The target is a DUF2489 domain-containing protein from Chloroflexota.

Target sequence: MTDHILKEIEKIGGWAEELIHKTQDMQQDDAQQVYAAAEELYHVWQTILNTEQLTPDEAIQAMKELRRPLNTISGFTHPHVVSQYENIPDDIQKLYQRIQSSSARLVNEMMDALGI

Starting binder sequence: SSEDDRVLTEEEVEKLLEKIRKILADVVASKSGDRAIVLGNAKRYLKHKLRHVKDPAAEELLKQYEEAIAEAEAAQ

Co-folded model of the target and the binder:
Amino acid sequence: MTDHILKEIEKIGGWAEELIHKTQDMQQDDAQQVYAAAEELYHVWQTILNTEQLTPDEAIQAMKELRRPLNTISGFTHPHVVSQYENIPDDIQKLYQRIQSSSARLVNEMMDALGI
Amino acid sequence: SSEDDRVLTEEEVEKLLEKIRKILADVVASKSGDRAIVLGNAKRYLKHKLRHVKDPAAEELLKQYEEAIAEAEAAQ
Repeated sequence: MTDHILKEIEKIGGWAEELIHKTQDMQQDDAQQVYAAAEELYHVWQTILNTEQLTPDEAIQAMKELRRPLNTISGFTHPHVVSQYENIPDDIQKLYQRIQSSSARLVNEMMDALGI
Repeated sequence: SSEDDRVLTEEEVEKLLEKIRKILADVVASKSGDRAIVLGNAKRYLKHKLRHVKDPAAEELLKQYEEAIAEAEAAQ
């Protein structure tokens, strides 16, 4: 049995790692923020999975802890941020789009999994 | 000299300010959880592009960004 949310977080980490290797300066700094946030998100979610049944209040608190790394991932890959960089190659544009799409889906999937 | 050191024309400054104003309006209206980060990056970009230009409209826009970022951070 494999947790699909952990797999999705791993994909974001992998795409951020590709961005780190393919970019420089401010873009690379942004990608490093995304990578670190994906690692944090992975560990927080893994802790939740290793916890027996959460109360409703505990689920709400867990989502608040998840929100910080989620906001970092979506914020540094936001179209308004990415559009400020000039001459971004198509393969890098696709990496940004994948991260954005995956982070938006993760918010919904995590809320569903927590029953909130 | 490099393209990064080029001084922007008045028209280029006005177009840049219009773009950055639209980002401020769109992002604030979204009320998204990530808006402080998005606004912070737009502010950083504006400061960089206009680092050699004194423009009162740009200074006012930077203040509006700072206020919006502070409000977004307080809401978190």

All structures and outcomes described here are computed predictions, evaluated at the binding interface rather than measured.

The first trial makes the binder mutations R44Q and Y45R, and the variant scores far below the starting design. Binder R44 originally packs against target M26, forms a salt bridge with D30 and hydrogen-bonds to Y85, while binder Y45 rests on target Q84. The variant has no reliable bound position. Glutamine cannot form the salt bridge, a plausible cost, but either mutation could be responsible. The starting design remains the incumbent.

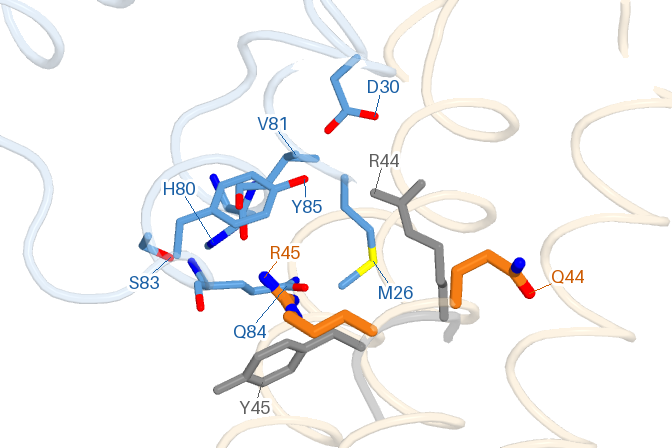
R44Q and Y45R are overlaid on the earlier design's pose, with old side chains gray, new ones orange and target residues, including M26, D30, Q84 and Y85, blue. Throughout, dashed lines are the polar contacts of just the one model drawn; only those that persist from model to model count as bonds in the text.

Trial 2 combines I20H with I37V and is predicted to bind better. In the binder's first helix, H20 reaches target Q84, where isoleucine had no steady contact. In its second helix, the smaller V37 keeps target G75 and F76 but gives up T72. Elsewhere, binder Y45 gains packing on target Y85, while binder R44 loses its hydrogen bond to that residue and binder K49 its salt bridge to target E86. Their separate effects are unknown, and both mutations are carried forward.

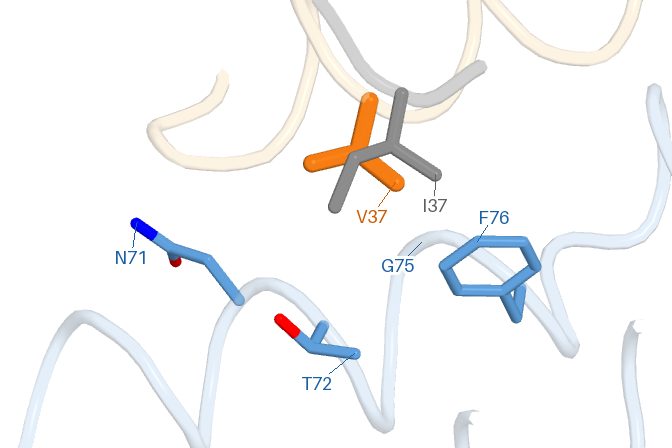
I37V is shown beside target N71, T72, G75 and F76.

In trial 3, S1M and D34S are predicted to destabilize the complex greatly. Binder position 1 has no steady target contact in either form. D34, in a binder loop, packs against target N71 and G75 and hydrogen-bonds to S74. Serine keeps only the N71 contact, which suggests that it is too short to span this patch.

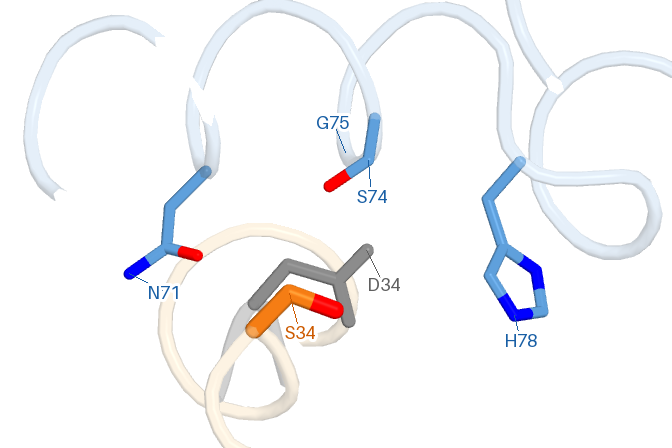
D34S is shown with target N71, S74, G75 and H78.

Trial 4 introduces K19T, G33D and V37F, and scores far below the incumbent. T19 loses lysine's hydrogen bond to the backbone of target S83, and D33 trades a backbone hydrogen bond to target N71 for a salt bridge with R67. F37 lies on target N71 and T72 instead of G75 and F76, and binder D34 and V38 also leave G75. The bulky ring may hold the binder away from this glycine, although its effect is not isolated.

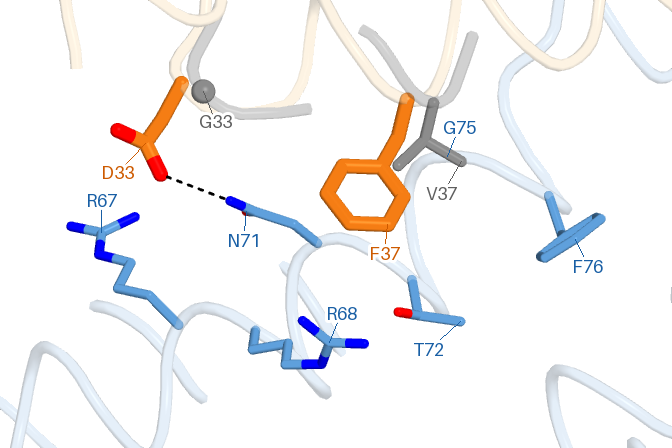
G33D and V37F appear with target residues including R67, N71, T72 and G75.

With H20A and V37T, the design in trial 5 is predicted to bind much worse. A20 no longer reaches target Q84, and T37 only grazes target N71 and G75. Binder G33 loses its hydrogen bond, and D34 and V38 again lose their packing on target G75. Threonine resembles valine in shape, but its hydroxyl probably suits this nonpolar patch poorly. New contacts from binder I23 and N41 do not appear to compensate for the pair.

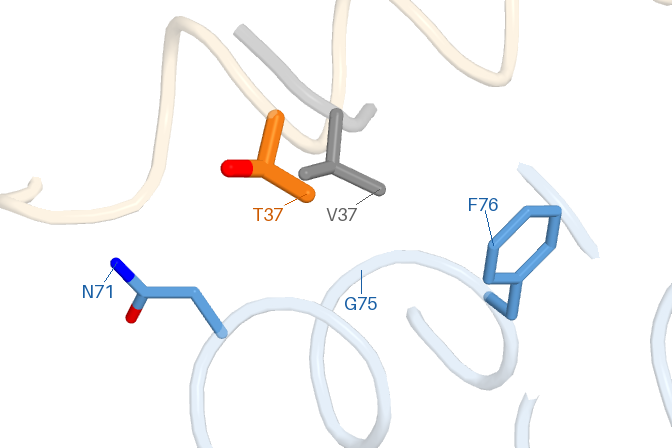
V37T is shown beside target N71, G75 and F76.

Trial 6 makes D34A, A42Y and P56E, which together score far below the incumbent. No dependable binding arrangement emerges. Alanine cannot make the side-chain hydrogen bond to target S74, and tyrosine adds bulk where binder A42 just brushed target Q84. Binder P56, in the third helix, had no steady contact. The loss cannot be assigned to one mutation.

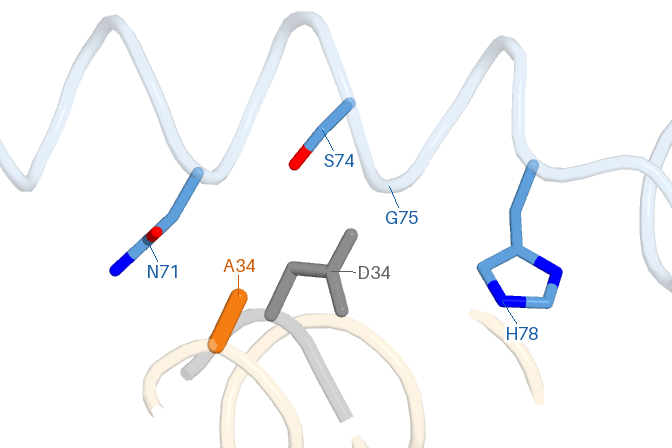
D34A is shown with target N71, S74, G75 and H78.

Trial 7 makes D34N alone and is predicted to bind worse. Asparagine preserves the packing on target N71 and G75 and the hydrogen bond to S74. The side chain loses its negative charge, but the contacts do not explain the decline.

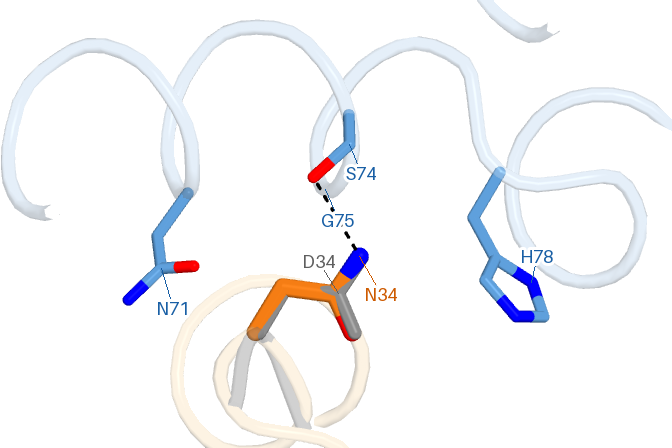
D34N appears beside target N71, S74, G75 and H78.

In trial 8, V38H is predicted to destabilize the complex severely. Binder V38, on the second helix, fits against target G75 and H78, and the histidine variant cannot be placed with confidence. Because glycine has no side chain, it lets a partner approach closely, and a larger, more polar ring may not fit there.

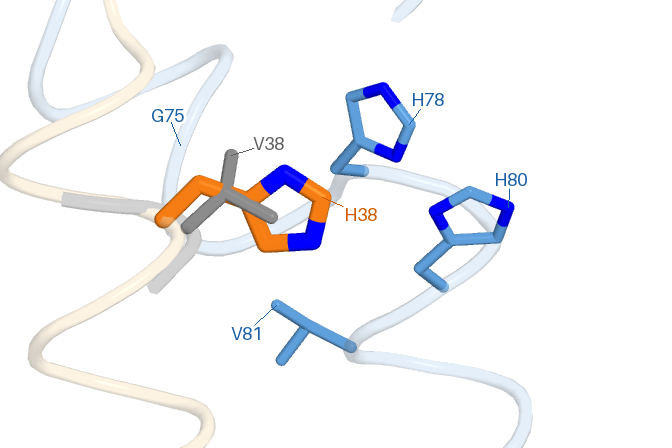
V38H is shown with target G75, H78, H80 and V81.

Trial 9 brings together S32E, D34N and K43L, and scores above the incumbent. In the binder loop, E32 gains a hydrogen bond to target H78, while N34 keeps the contacts of aspartate. Position 43 has no steady target contact before or after. Binder V37 also gains target N71, and binder N41 hydrogen-bonds to target Q84. Since D34N alone scores lower, the gain probably depends on its companions, with E32 offering the more direct explanation. All three mutations are carried forward.

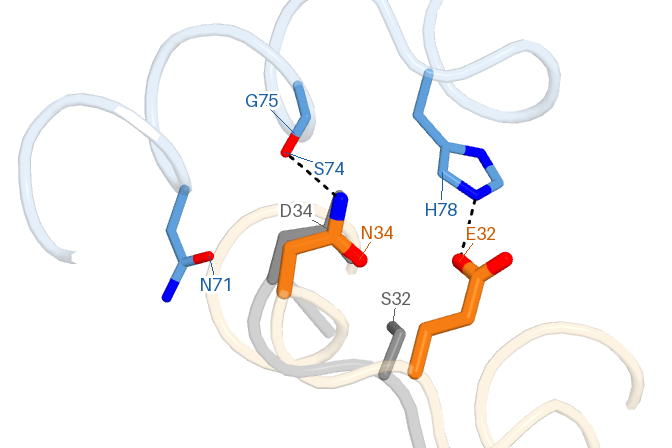
S32E and D34N are shown with target N71, S74, G75 and H78.

V38N, in trial 10, is predicted to bind far worse. Valine's packing on target G75 and H78 again gives way to an uncertain placement. Asparagine is smaller than histidine, so the two results together suggest a need for nonpolar character as well as a compact shape.

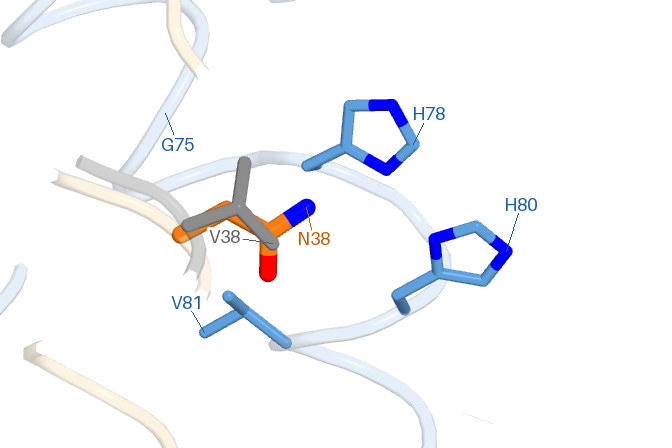
V38N appears with target G75, H78, H80 and V81.

Trial 11 makes R44K and scores far below the incumbent. Lysine still packs against target M26 but loses the salt bridge to D30. Positive charge alone seems insufficient: arginine reaches farther, and its guanidinium group can offer a carboxylate paired hydrogen bonds.

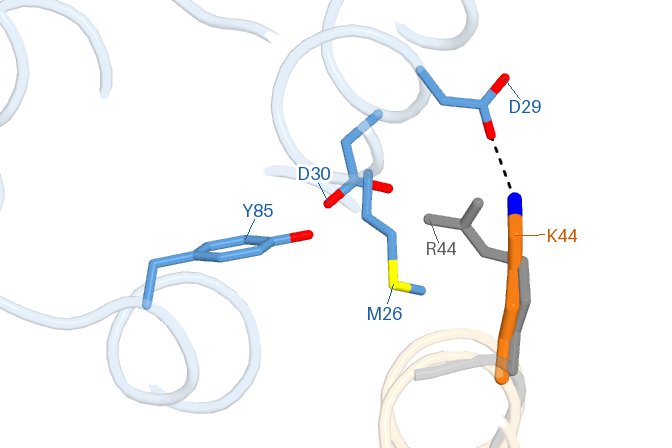
R44K is shown with target M26, D29, D30 and Y85.

In trial 12, I23W and K49Y are predicted to destabilize the complex greatly. W23 packs on target H80 as isoleucine did, and Y49 gains only a glancing contact with target M26. Meanwhile, binder D26, V37 and Y45 lose their packing on target H80, N71 and Y85, respectively. Such scattered losses suggest that one or both aromatic rings shift the binder.

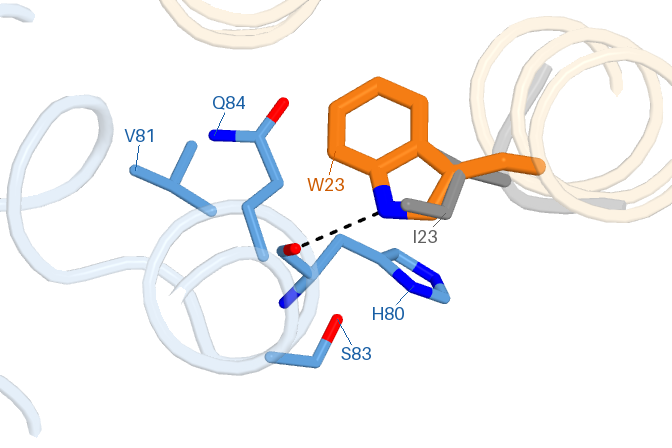
I23W is shown beside target H80, V81, S83 and Q84.

Trial 13 pairs N34D with A42L and scores about level with the incumbent. D34 keeps the hydrogen bond to target S74, and L42 packs against target H80, V81 and Q84, where alanine hardly made contact. However, binder K19 and E32 lose their hydrogen bonds, and binder D26 leaves target H80. Gains and losses may cancel, and neither mutation is kept.

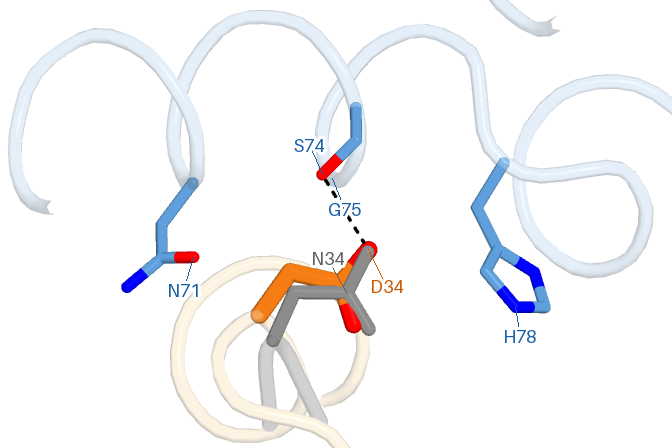
N34D appears with target N71, S74, G75 and H78.

Trial 14 introduces I23R, V27S and H48L, and is predicted to bind much worse. In the incumbent, binder I23 and V27 rest on target H80 and binder H48 on target M26; the variant finds no convincing bound position. Charged and polar side chains may cover the H80 ring poorly, though H48L could also contribute.

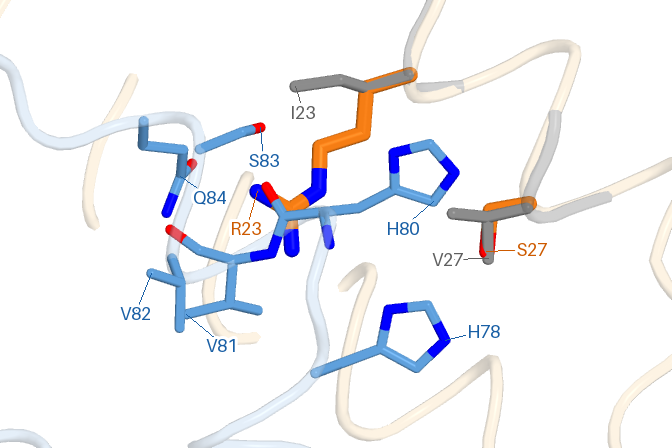
I23R and V27S are overlaid on the earlier design's pose, near target residues including H78, H80 and V81.

In trial 15, N41A is predicted to stabilize the complex. Binder N41, on the second helix, hydrogen-bonds to target D30 and Q84 and packs on V81. Alanine surrenders both bonds but packs on F76 as well as V81. Binder V37 also gains target T72, and binder R44 adds a hydrogen bond to the backbone of target M26. A small nonpolar side chain apparently lets the helix settle more snugly, and the lost bonds may have been worth little because water competes for them. N41A is carried forward.

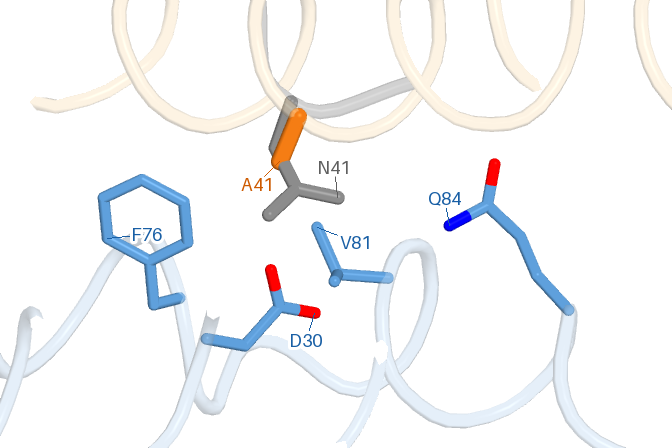
N41A is shown with target D30, F76, V81 and Q84.

Trial 16 combines A41E with R44K and scores below the incumbent. E41 packs on target M26, F76 and V81 but brings its negative charge close to D30. K44 loses both the salt bridge and the backbone hydrogen bond, and binder D26 and H48 lose their packing. Repulsion is plausible, but R44K is already costly alone, so the effect of A41E remains uncertain.

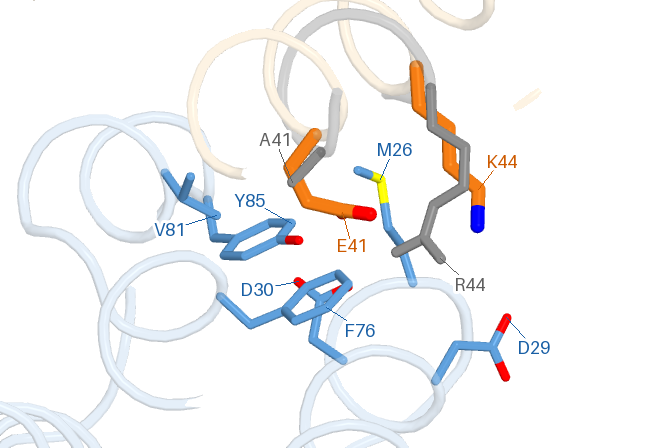
A41E and R44K appear with target residues including M26, D30, F76 and V81.

In trial 17, N34D, V37I and L43K leave predicted binding about the same. D34 keeps the hydrogen bond to target S74, I37 retains target G75 and F76 while losing N71 and T72, and K43 makes no steady contact. Binder E32 loses its hydrogen bond, and binder R44 exchanges its bond to target M26 for one to Y85. The central contacts survive, which may explain the tolerance. The incumbent stays.

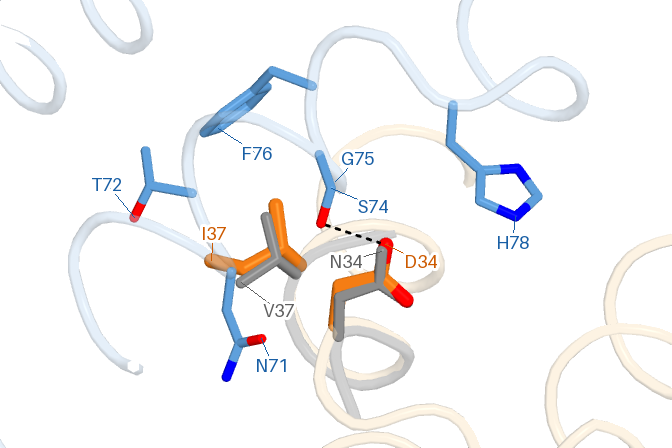
N34D and V37I are shown with target residues including N71, S74, G75 and F76.

Y45L, in trial 18, scores about even with the incumbent and is not kept. Leucine preserves the packing on target M26, Q84 and Y85 but loses tyrosine's hydrogen bond to the Q84 backbone. Binder K49 now bonds to that backbone, binder H20 packs on Q84, and binder R44 gains a salt bridge to target D29. Packing therefore seems to matter more here than the ring or its hydroxyl.

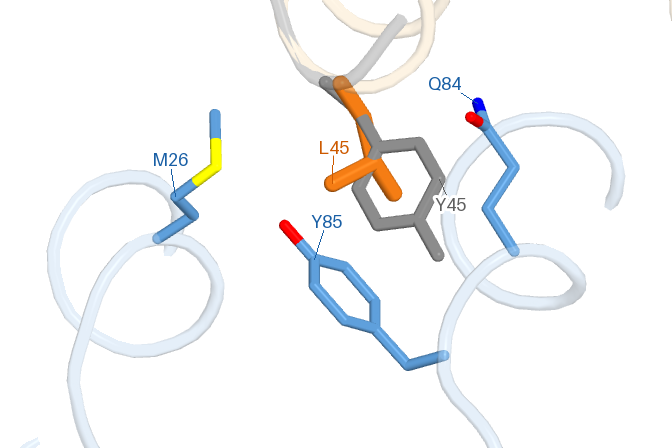
Y45L is shown beside target M26, Q84 and Y85.

Trial 19 makes K19N, with little change in predicted binding. The shorter side chain loses the hydrogen bond to the backbone of target S83, while binder H20 gains packing on target Q84. That bond appears dispensable or easily offset, and the incumbent is retained.

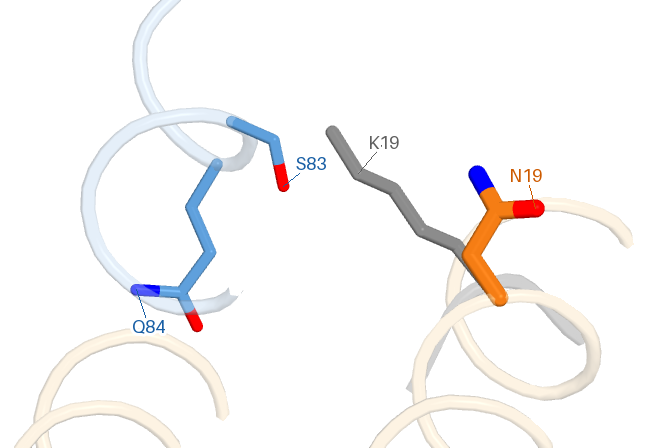
K19N appears with target S83 and Q84.

The best design overall comes from trial 15. It carries I20H, S32E, D34N, I37V, N41A and K43L, scores far above the starting design, and has a confidently predicted interface.

Final binder sequence: SSEDDRVLTEEEVEKLLEKHRKILADVVASKEGNRAVVLGAALRYLKHKLRHVKDPAAEELLKQYEEAIAEAEAAQ

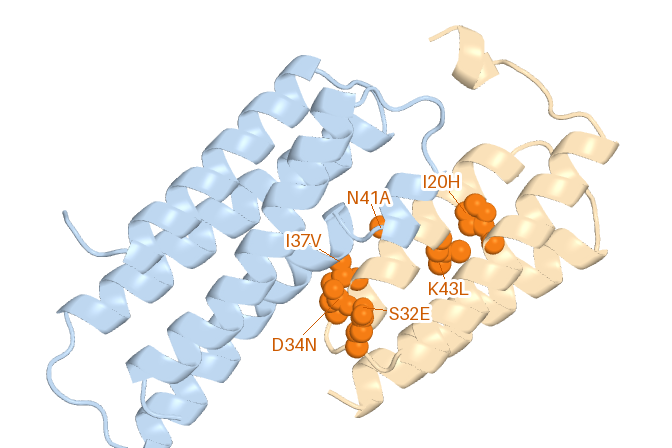
The final complex shows the target in pale blue and the binder in pale orange, with side chains that differ from the start as orange spheres.

The predictions favor a binder whose second helix fits closely against target G75, F76, H78 and V81. That means compact nonpolar side chains on the binder: valine or isoleucine at 37, valine at 38 and alanine at 41. They also favor arginine at 44 to pair with target D30, and aspartate or asparagine at 34 to hydrogen-bond to target S74, with asparagine favored only in the company of E32 and L43. Binder I23 and V27 cover target H80, H20 meets target Q84, and E32 reaches target H78, although the evidence for these comes from combined mutations. Binder position 45 accepts tyrosine or leucine, and 19 lysine or asparagine. The clearest things to avoid are polar residues at 38 and lysine at 44. With less certainty, the predictions also disfavor a shortened side chain at 34, a bulky or polar one at 23 or 37, and a negative charge beside target D30.